A minibinder against the transcriptional regulator Hpr

The target was Hpr, a helix-turn-helix transcriptional regulator from Salisediminibacterium. Its site was a long, largely helical surface of aromatic and aliphatic side chains interspersed with charged ones.

Target sequence: MNREYEQHILLNHIRAASKTVDDDWQRNAKSIGLTAAEQHILWIVHSYESLSVTDIADIGLWDRSTVMQVLKRMQGKDLIEMQKDHYDRRRSFVYLTDAGKQKRVESSQFEFEMYTFMKKYFEDKKELLEGMNDFFKAANTHFHGKSFINWLEHSKESDMFKDKKE

Starting binder, 63 residues: DDDDDDDDDRMFRVMFFLKMLLKFLEKVLESSISGDSSISSKIFSRAFSALSSFFKNFFELFS

The two are predicted to dock like this:
Amino acid sequence: MNREYEQHILLNHIRAASKTVDDDWQRNAKSIGLTAAEQHILWIVHSYESLSVTDIADIGLWDRSTVMQVLKRMQGKDLIEMQKDHYDRRRSFVYLTDAGKQKRVESSQFEFEMYTFMKKYFEDKKELLEGMNDFFKAANTHFHGKSFINWLEHSKESDMFKDKKE
Amino acid sequence: DDDDDDDDDRMFRVMFFLKMLLKFLEKVLESSISGDSSISSKIFSRAFSALSSFFKNFFELFS
């Protein structure tokens, strides 16, 4: 079997799955009057406190100009507000308004078809899930060392959502 | 009613990280096939750390 041929087939599967996931996000955002980008940013800001524009761009894997464009639309819809940093005026922090918090609650009633499929698909595939976890553990041990693994596995605040409101 | 809100938050976390994972894998495979190695190791490390943390939370759903 040609190795390059198998890599292209895998890439095509990944692209198709990515399209399916994007369609899930698009369909549900549209049902509540948002673009998918607006819904993503709404959720990111909900999950963290005191995010700058750069933070949002890094989390969402967007360039900053795209994030600013979406934020201006959201501000015009009264979903977010921006406040300049007192010490560095080049930095702006983003917060949900009361209307933004309500819109986030509306979006949470969304059913993601891929999520439903994944839950059913993995019900009897615990070994596959463990294999995936083992891969990430091996990669993180290689790149960050065992101290990072110990921190990650024993800390509830080890992921990018540790500053979520509670 | 708090359980419903926690389940919704988990669903959004899982779907958000799935989207990021798929985009990341697409870039890695495209780079591997083309022979282009311009993706920095620092970006790799941050992406892997974030995805590992989020997948840990996802696997708790099935444990």

The binder met the site with two helices. The first ran from around target R104, past W25, W43 and F112, to L11 and R15; the second lay against target F122, L129 and F136. All structures and binding outcomes here were computed, and none was measured. Each round added mutations to the reference, the best design up to that point. Mutations always refer to binder residues.

1. When R13->S + L22->V + I33->T was introduced, the predicted complex was far weaker. No reliable pose emerged, so only the old contacts could be read. In the first helix, R13 had rested on target W43, L22 on A17, S18 and V21, and I33 on Q7, H8 and L11. Each replacement was shorter or more polar and may have left its patch poorly covered. The starting design remained the reference.

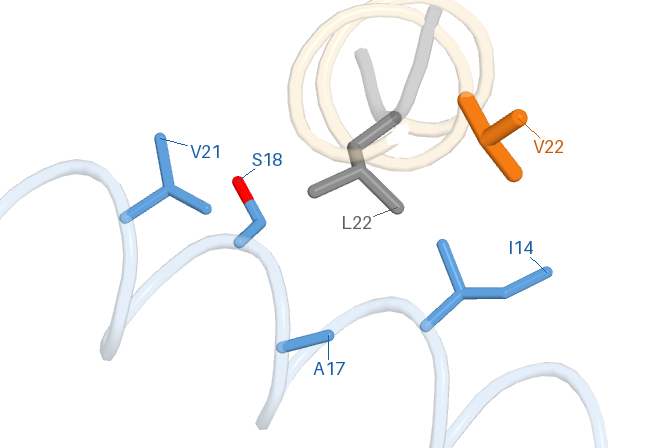
L22->V, with the variant laid onto the earlier pose, beside target I14, A17, S18 and V21; the old side chain is gray, the new one orange and the target's residues blue. In every panel, a dashed line is a polar contact in that particular model; the text goes by what most predictions agree on, which may be fewer bonds.

2. Given R10->Q + F58->Y, the model expected diminished binding. R10 had only grazed target Y115, and glutamine found no lasting partner. In the second helix, Y58 kept the phenylalanine's contacts with target M118 and L129 and added F122, while binder F62 lost its hold on F122. The tyrosine may have crowded its neighbor or placed a hydroxyl in oily surroundings. Neither mutation was kept.

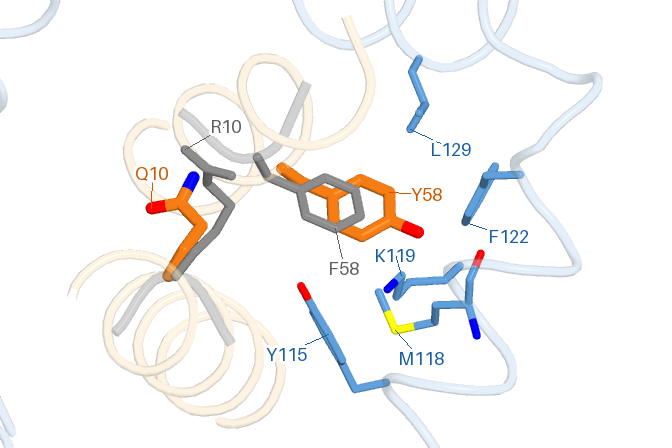
F58->Y and R10->Q, with target Y115, M118, K119, F122 and L129.

3. For the M11->L + I33->S + A50->V + S53->R variant, the interface was predicted to bind far worse, and no pose could be trusted. M11 had lain against target F112 and Y115, whose rings suit a flexible methionine. Serine removed the hydrocarbon that I33 had offered target L11, while valine and arginine added bulk near target M160. Any of these could have contributed, and all were discarded.

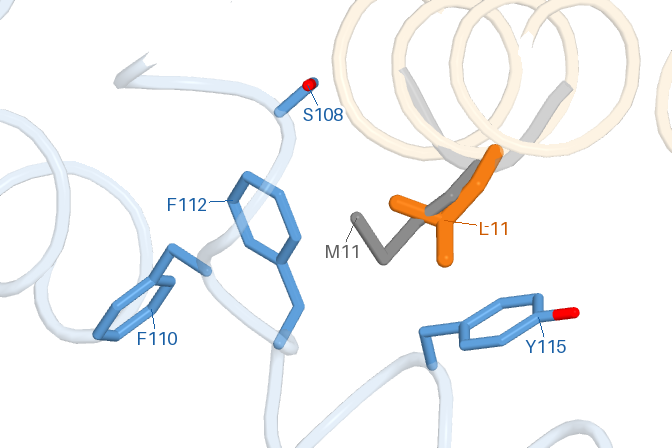
M11->L, with target S108, F110, F112 and Y115.

4. The D4->N + S32->V + R46->K + F58->L variant was a stronger predicted binder than the reference. Position 4 had no steady contact before or after, and positions 32 and 46 only brushed the target. L58 kept target L129 and exchanged M118 for F122, suggesting that a compact aliphatic side chain suited this spot. The first helix also adjusted: the backbone of binder M15 gained a hydrogen bond to target W25, while binder D9 lost its salt bridge to R104. No mutation could be credited alone, and all four entered the new reference.

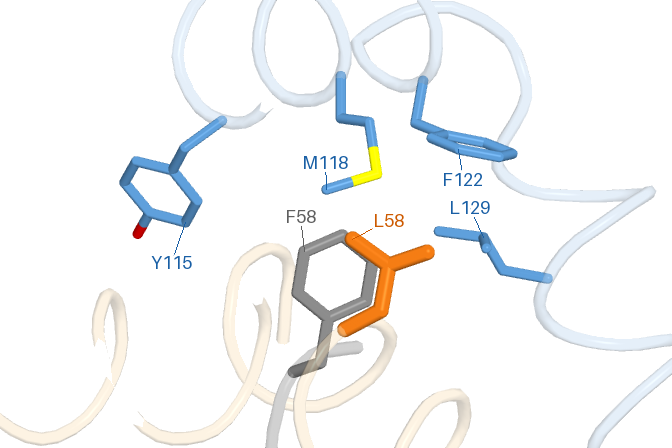
F58->L, with target Y115, M118, F122 and L129.

5. With D9->E + L18->E + L25->P + F48->L, the modelled complex was much weaker and had no dependable pose. D9 had been hydrogen-bonded to target H46, L18 had covered V21 and M118, L25 had met I14, and F48 had met F136. A charge on a hydrophobic patch and a proline within a helix were the likeliest liabilities. The set was dropped.

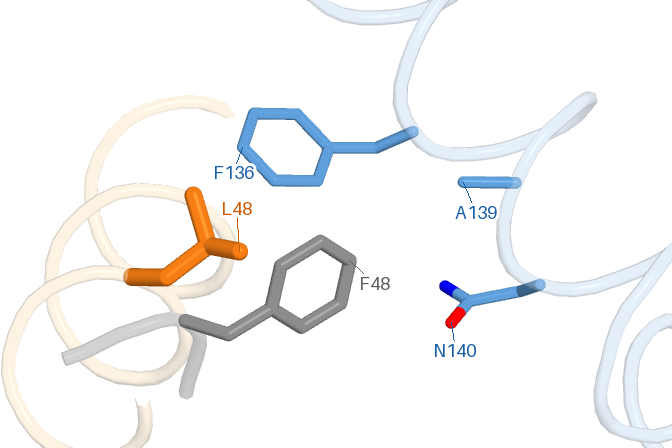
F48->L, with the variant laid onto the earlier pose, beside target F136, A139 and N140.

6. Given M11->F + L25->Y, the expected binding fell sharply. F11 retained target Y115 but lost F112, whereas Y25 added target L10 to the existing contact with I14. The hydrogen bond from binder M15 to target W25 disappeared, as did the packing of binder F12 on H40, although the D9 salt bridge returned. The rigid rings may have disturbed the seating of the first helix. The reference stood.

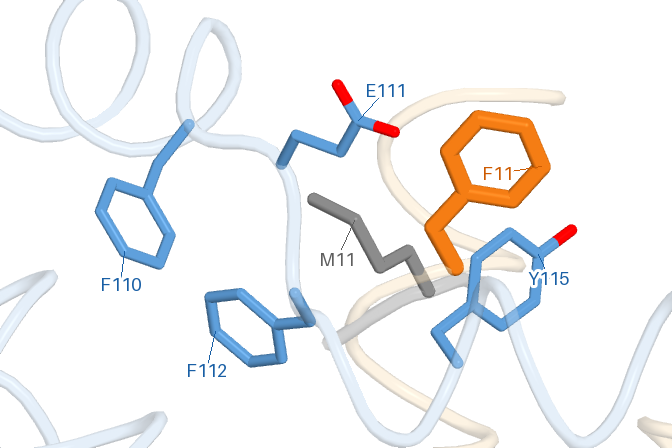
M11->F, with target F110, E111, F112 and Y115.

7. For R13->Q + K19->A + L58->F + L61->D, the computed interface bound worse, and the pose shifted. Q13 gained a hydrogen bond to target S47 and touched M160, and F58 spread over target Y115, M118, K119 and F122 while leaving L129. Alanine, however, gave up the packing of K19 on target V21, W25 and H40, and D61 scarcely reached Y115 and K119, which leucine had covered. The losses apparently outweighed the gains, and nothing was retained.

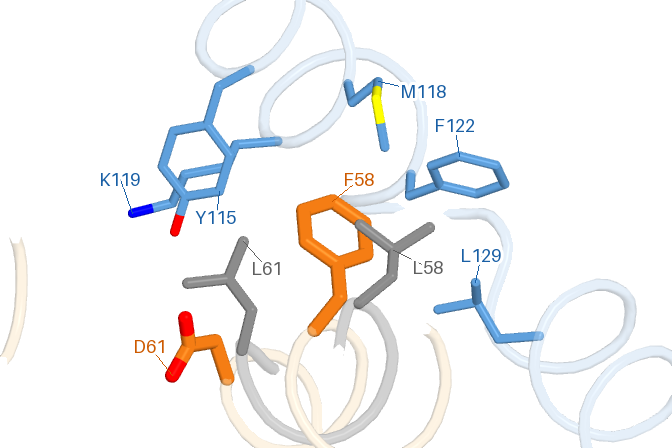
L58->F and L61->D, with target Y115, M118, K119, F122 and L129.

8. The M11->W + L61->R variant was predicted to be a weaker binder than the reference. W11 kept target F112 and Y115 and extended to W43 and S108, while R61 traded packing on target Y115 and K119 for a hydrogen bond to Y115. Binder D5 lost its salt bridge to target R104, and binder M15 its hydrogen bond to W25. The large indole may have won its contacts at its neighbors' expense. Both mutations were set aside.

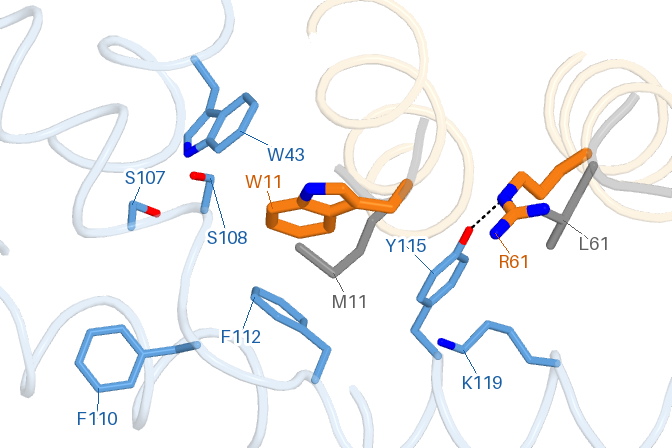
M11->W and L61->R, with target W43, S108, F112, Y115 and K119.

9. When F55->V + L61->V + F62->Y was introduced, the predicted complex was tighter. The valines preserved the contacts of their larger predecessors, V55 with target L129 and M132, and V61 with Y115 and K119. Y62 still packed on target K119, F122 and E123, exchanged L129 for K126, and formed hydrogen bonds to the backbone of K119 and E123. A hydroxyl with polar partners was a plausible source of the gain, though it was not tested alone. All three mutations were carried forward.

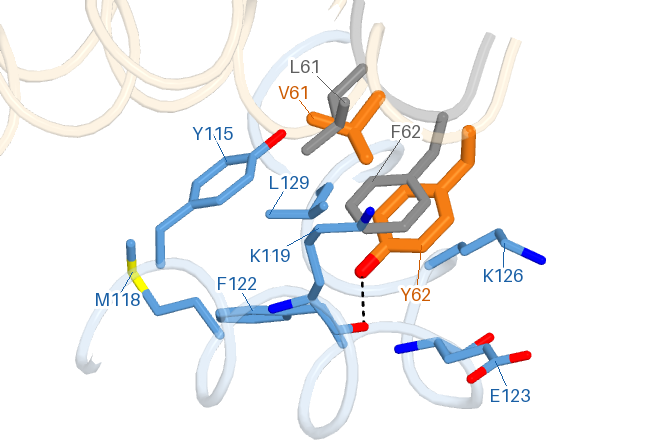
F62->Y and L61->V, with target Y115, K119, F122, E123, K126 and L129.

10. Given D6->W + R13->N + F17->M + S52->A, the model expected greatly diminished binding. W6, like the aspartate, made no regular contact. N13 lost the arginine's packing on target F161 and only skimmed S47, while M17 stayed on F161 and A52 on F136. Farther away, binder V61 came off target Y115 and K119, and binder V55 off L129. This loosening of the second helix may have mattered, but the local contacts did not reveal its cause. The reference was unchanged.

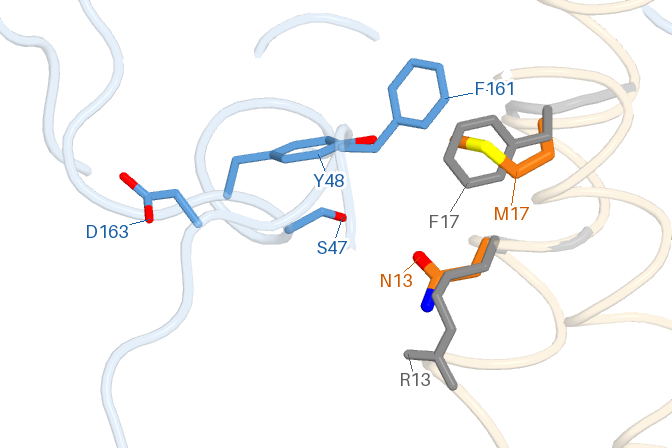
R13->N and F17->M, with target S47, Y48, F161 and D163.

11. For the F12->Y + V61->F variant, the modelled interface bound worse. Y12 kept the phenylalanine's packing on target W25, W43, S107, S108 and F112, and added hydrogen bonds to Q39 and the backbone of S107. F61 retained target K119 but lost Y115, and binder V55 left L129. The ring at 61 may have fitted poorly, or the new hydrogen bonds may not have repaid the cost of stripping water from the hydroxyl. Neither mutation was adopted.

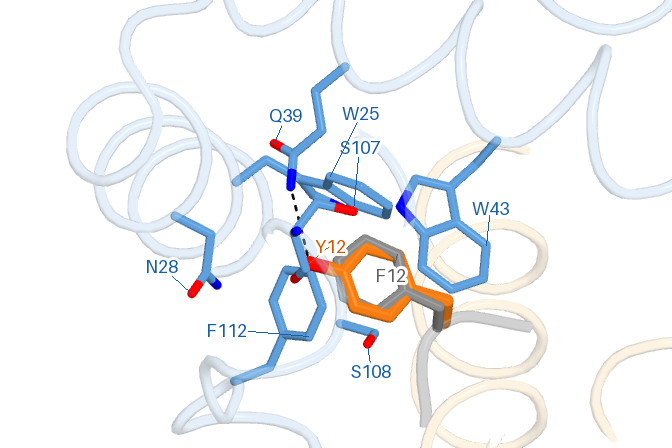
F12->Y, with target W25, Q39, W43, S107, S108 and F112.

12. The M15->V + K23->L + F48->M variant was a weaker predicted binder than the reference. M15 had reached target V21, W25, F112, M114 and Y115, but valine met only W25 and F112. L23 packed on target L61, which lysine had barely reached, and M48 took over the contact with F136. Binder Y62 also lost its hydrogen bond to the backbone of target E123. An underfilled pocket at position 15 was the most natural explanation, and the variant was left behind.

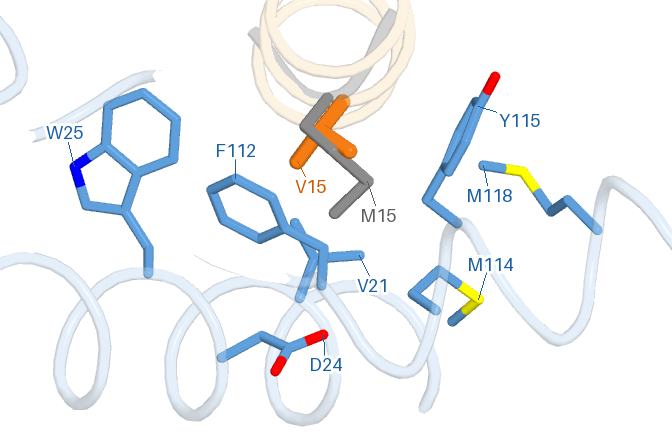
M15->V, with target V21, W25, F112, M114 and Y115.

13. With M20->L + S52->L, the computed complex was weaker. Methionine had merely brushed target G60, whereas L20 packed on target L61 and F161. L52 touched target F136, as serine had. Binder N57 gained a hydrogen bond to target E157, and binder V55 lost L129. These mostly added contacts did not explain the decline, and the reference stayed.

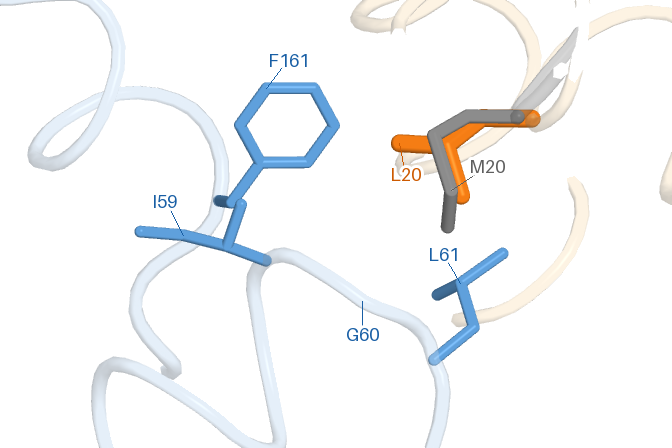
M20->L, with target I59, G60, L61 and F161.

14. Given D8->G + K23->F, the model expected improved binding. Glycine largely relinquished the aspartate's contact with target S108. At position 23, a lysine that had hardly touched target L61 and W62 became a ring packed on L61. Offering that leucine a nonpolar partner may have helped, although removing a charge from the binder's acidic N-terminus could also have contributed. The pair defined the new reference.

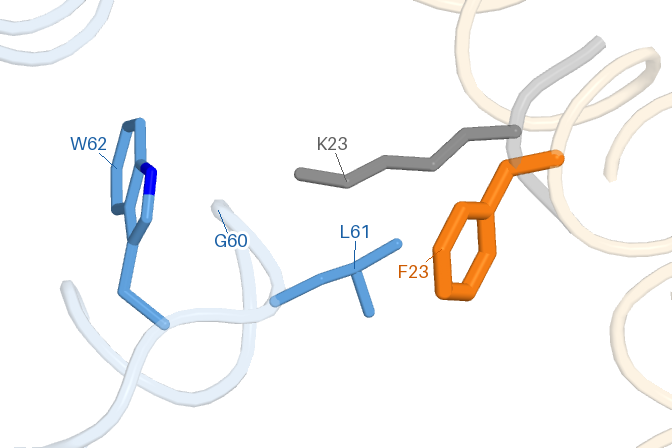
K23->F, with target G60, L61 and W62.

15. For F12->M + F24->Y, the interface was predicted to bind worse. M12 kept most of the ring's partners but lost target Q39. Y24 stayed on target L61 and added a hydrogen bond to the backbone of I59. Binder F16 moved off target H40 and I59 toward W25, S47 and Y48, so the mutations may have unsettled the aromatic packing of the first helix. Neither was kept.

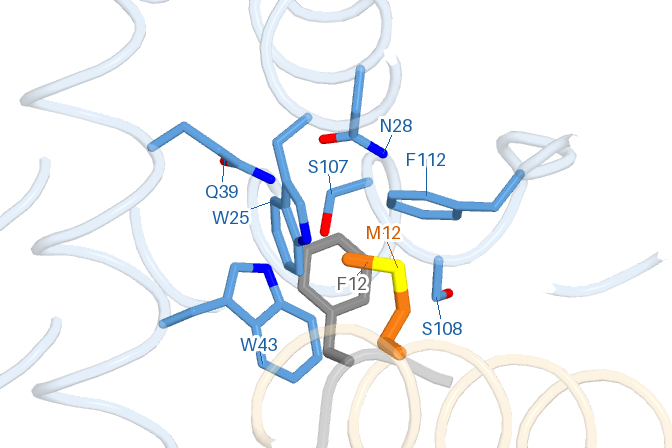
F12->M, with target W25, Q39, W43, S107, S108 and F112.

16. The K19->Y + F23->W variant was a much weaker predicted binder than the reference. Y19 still lay on target H40 but could not replace the lysine's salt bridge with D22. W23 met target L61 just as phenylalanine had, with no new partner for its extra bulk. Binder S52 and V55 also lost target F136 and L129, respectively. The missing charge pair was a likely contributor, and the variant was discarded.

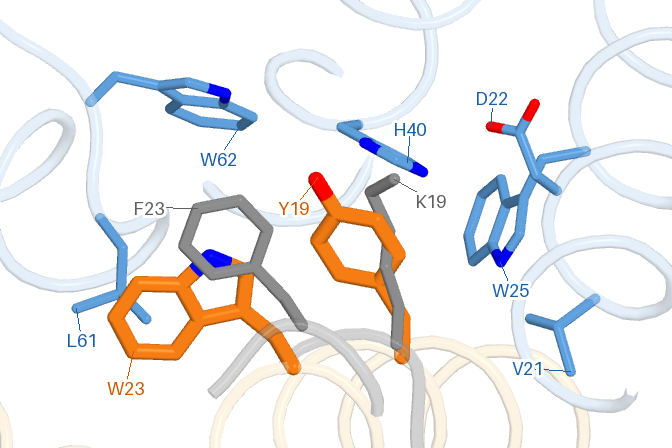
K19->Y and F23->W, with target V21, D22, W25, H40, L61 and W62.

17. When M20->E + S52->A was introduced, the predicted complex was about as tight as before. E20 gave up the methionine's packing on target L61 and only grazed I59, while A52 maintained the contact with F136. Position 20 appeared peripheral enough to accept a charge, and the serine hydroxyl at 52 seemed dispensable. The reference was retained.

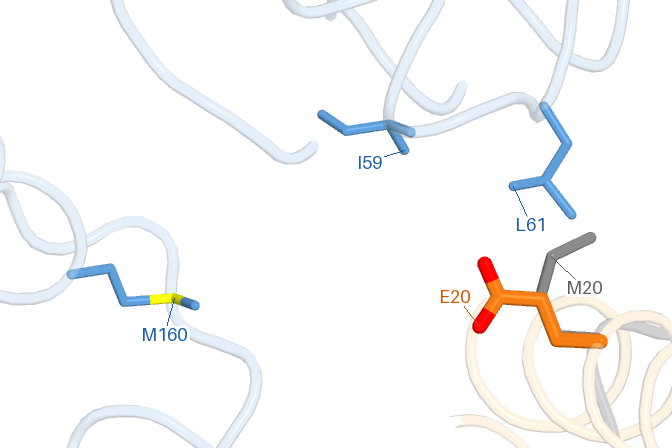
M20->E, with target I59, L61 and M160.

18. Given D2->N + M20->E + F59->L, the expected binding was essentially unaltered. Position 2 stayed clear of the target, and E20 again largely withdrew from target L61. L59 kept the phenylalanine's contacts with target L129 and E130 and added K126, while binder Y62 lost L129. Leucine seemed an adequate substitute for the ring, but the mutations were not carried forward.

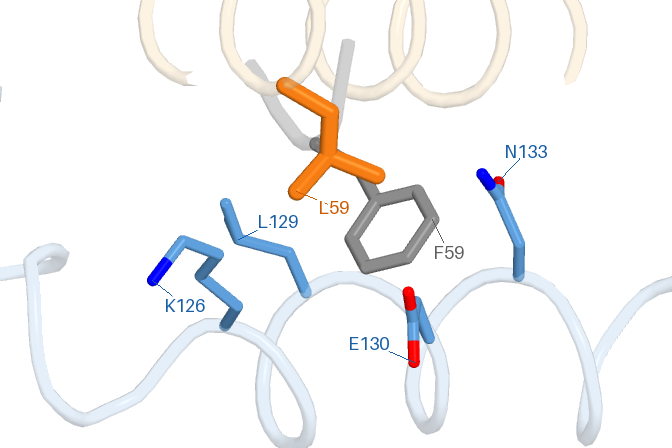
F59->L, with target K126, L129, E130 and N133.

The best design was that of round 14, predicted to bind far better than the starting binder and modelled with a confident interface. It carried D4->N + D8->G + K23->F + S32->V + R46->K + F55->V + F58->L + L61->V + F62->Y.

Final binder: DDDNDDDGDRMFRVMFFLKMLLFFLEKVLESVISGDSSISSKIFSKAFSALSSFVKNLFEVYS

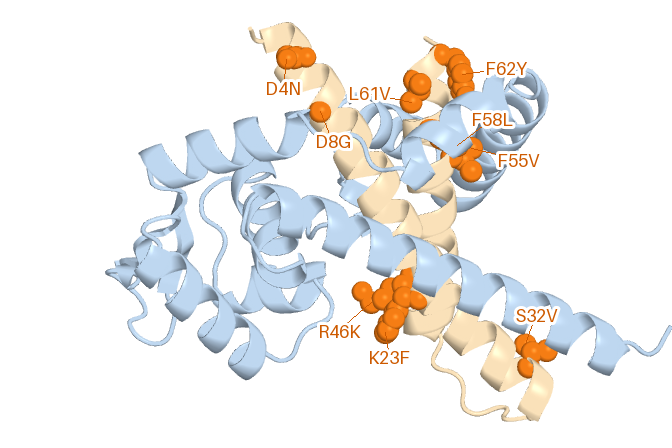
The whole final complex, with the target pale blue, the binder pale orange and the side chains that differ from the start as orange spheres.

Because every round combined mutations, preferences at single positions remained inferences. On the first helix, the predictions favored flexible methionines at 11 and 15 and phenylalanine at 12, set among target W25, W43, F112 and Y115. Aliphatic L18, L22, L25, L29 and I33 continued the nonpolar stripe from target V21 to L11, and F23 covered target L61. Charged partners flanked this stripe: binder D5 and D9 for target R104, K19 for D22, and E26 and E30 for R15.

On the second helix, the predictions favored compact hydrophobic side chains at 55, 58 and 61, facing target M132, L129, F122 and Y115, with F48 on target F136 and a tyrosine at 62 to reach the backbone of target K119 and E123. Glutamate at 20, alanine at 52 and leucine at 59 were tolerated. The models disfavored variants with rings at 11, 58 or 61, a shortened side chain at 15, no lysine at 19, or polar residues or proline in the nonpolar stripe. Added contacts were a poor guide to predicted binding when established packing or salt bridges were lost in exchange.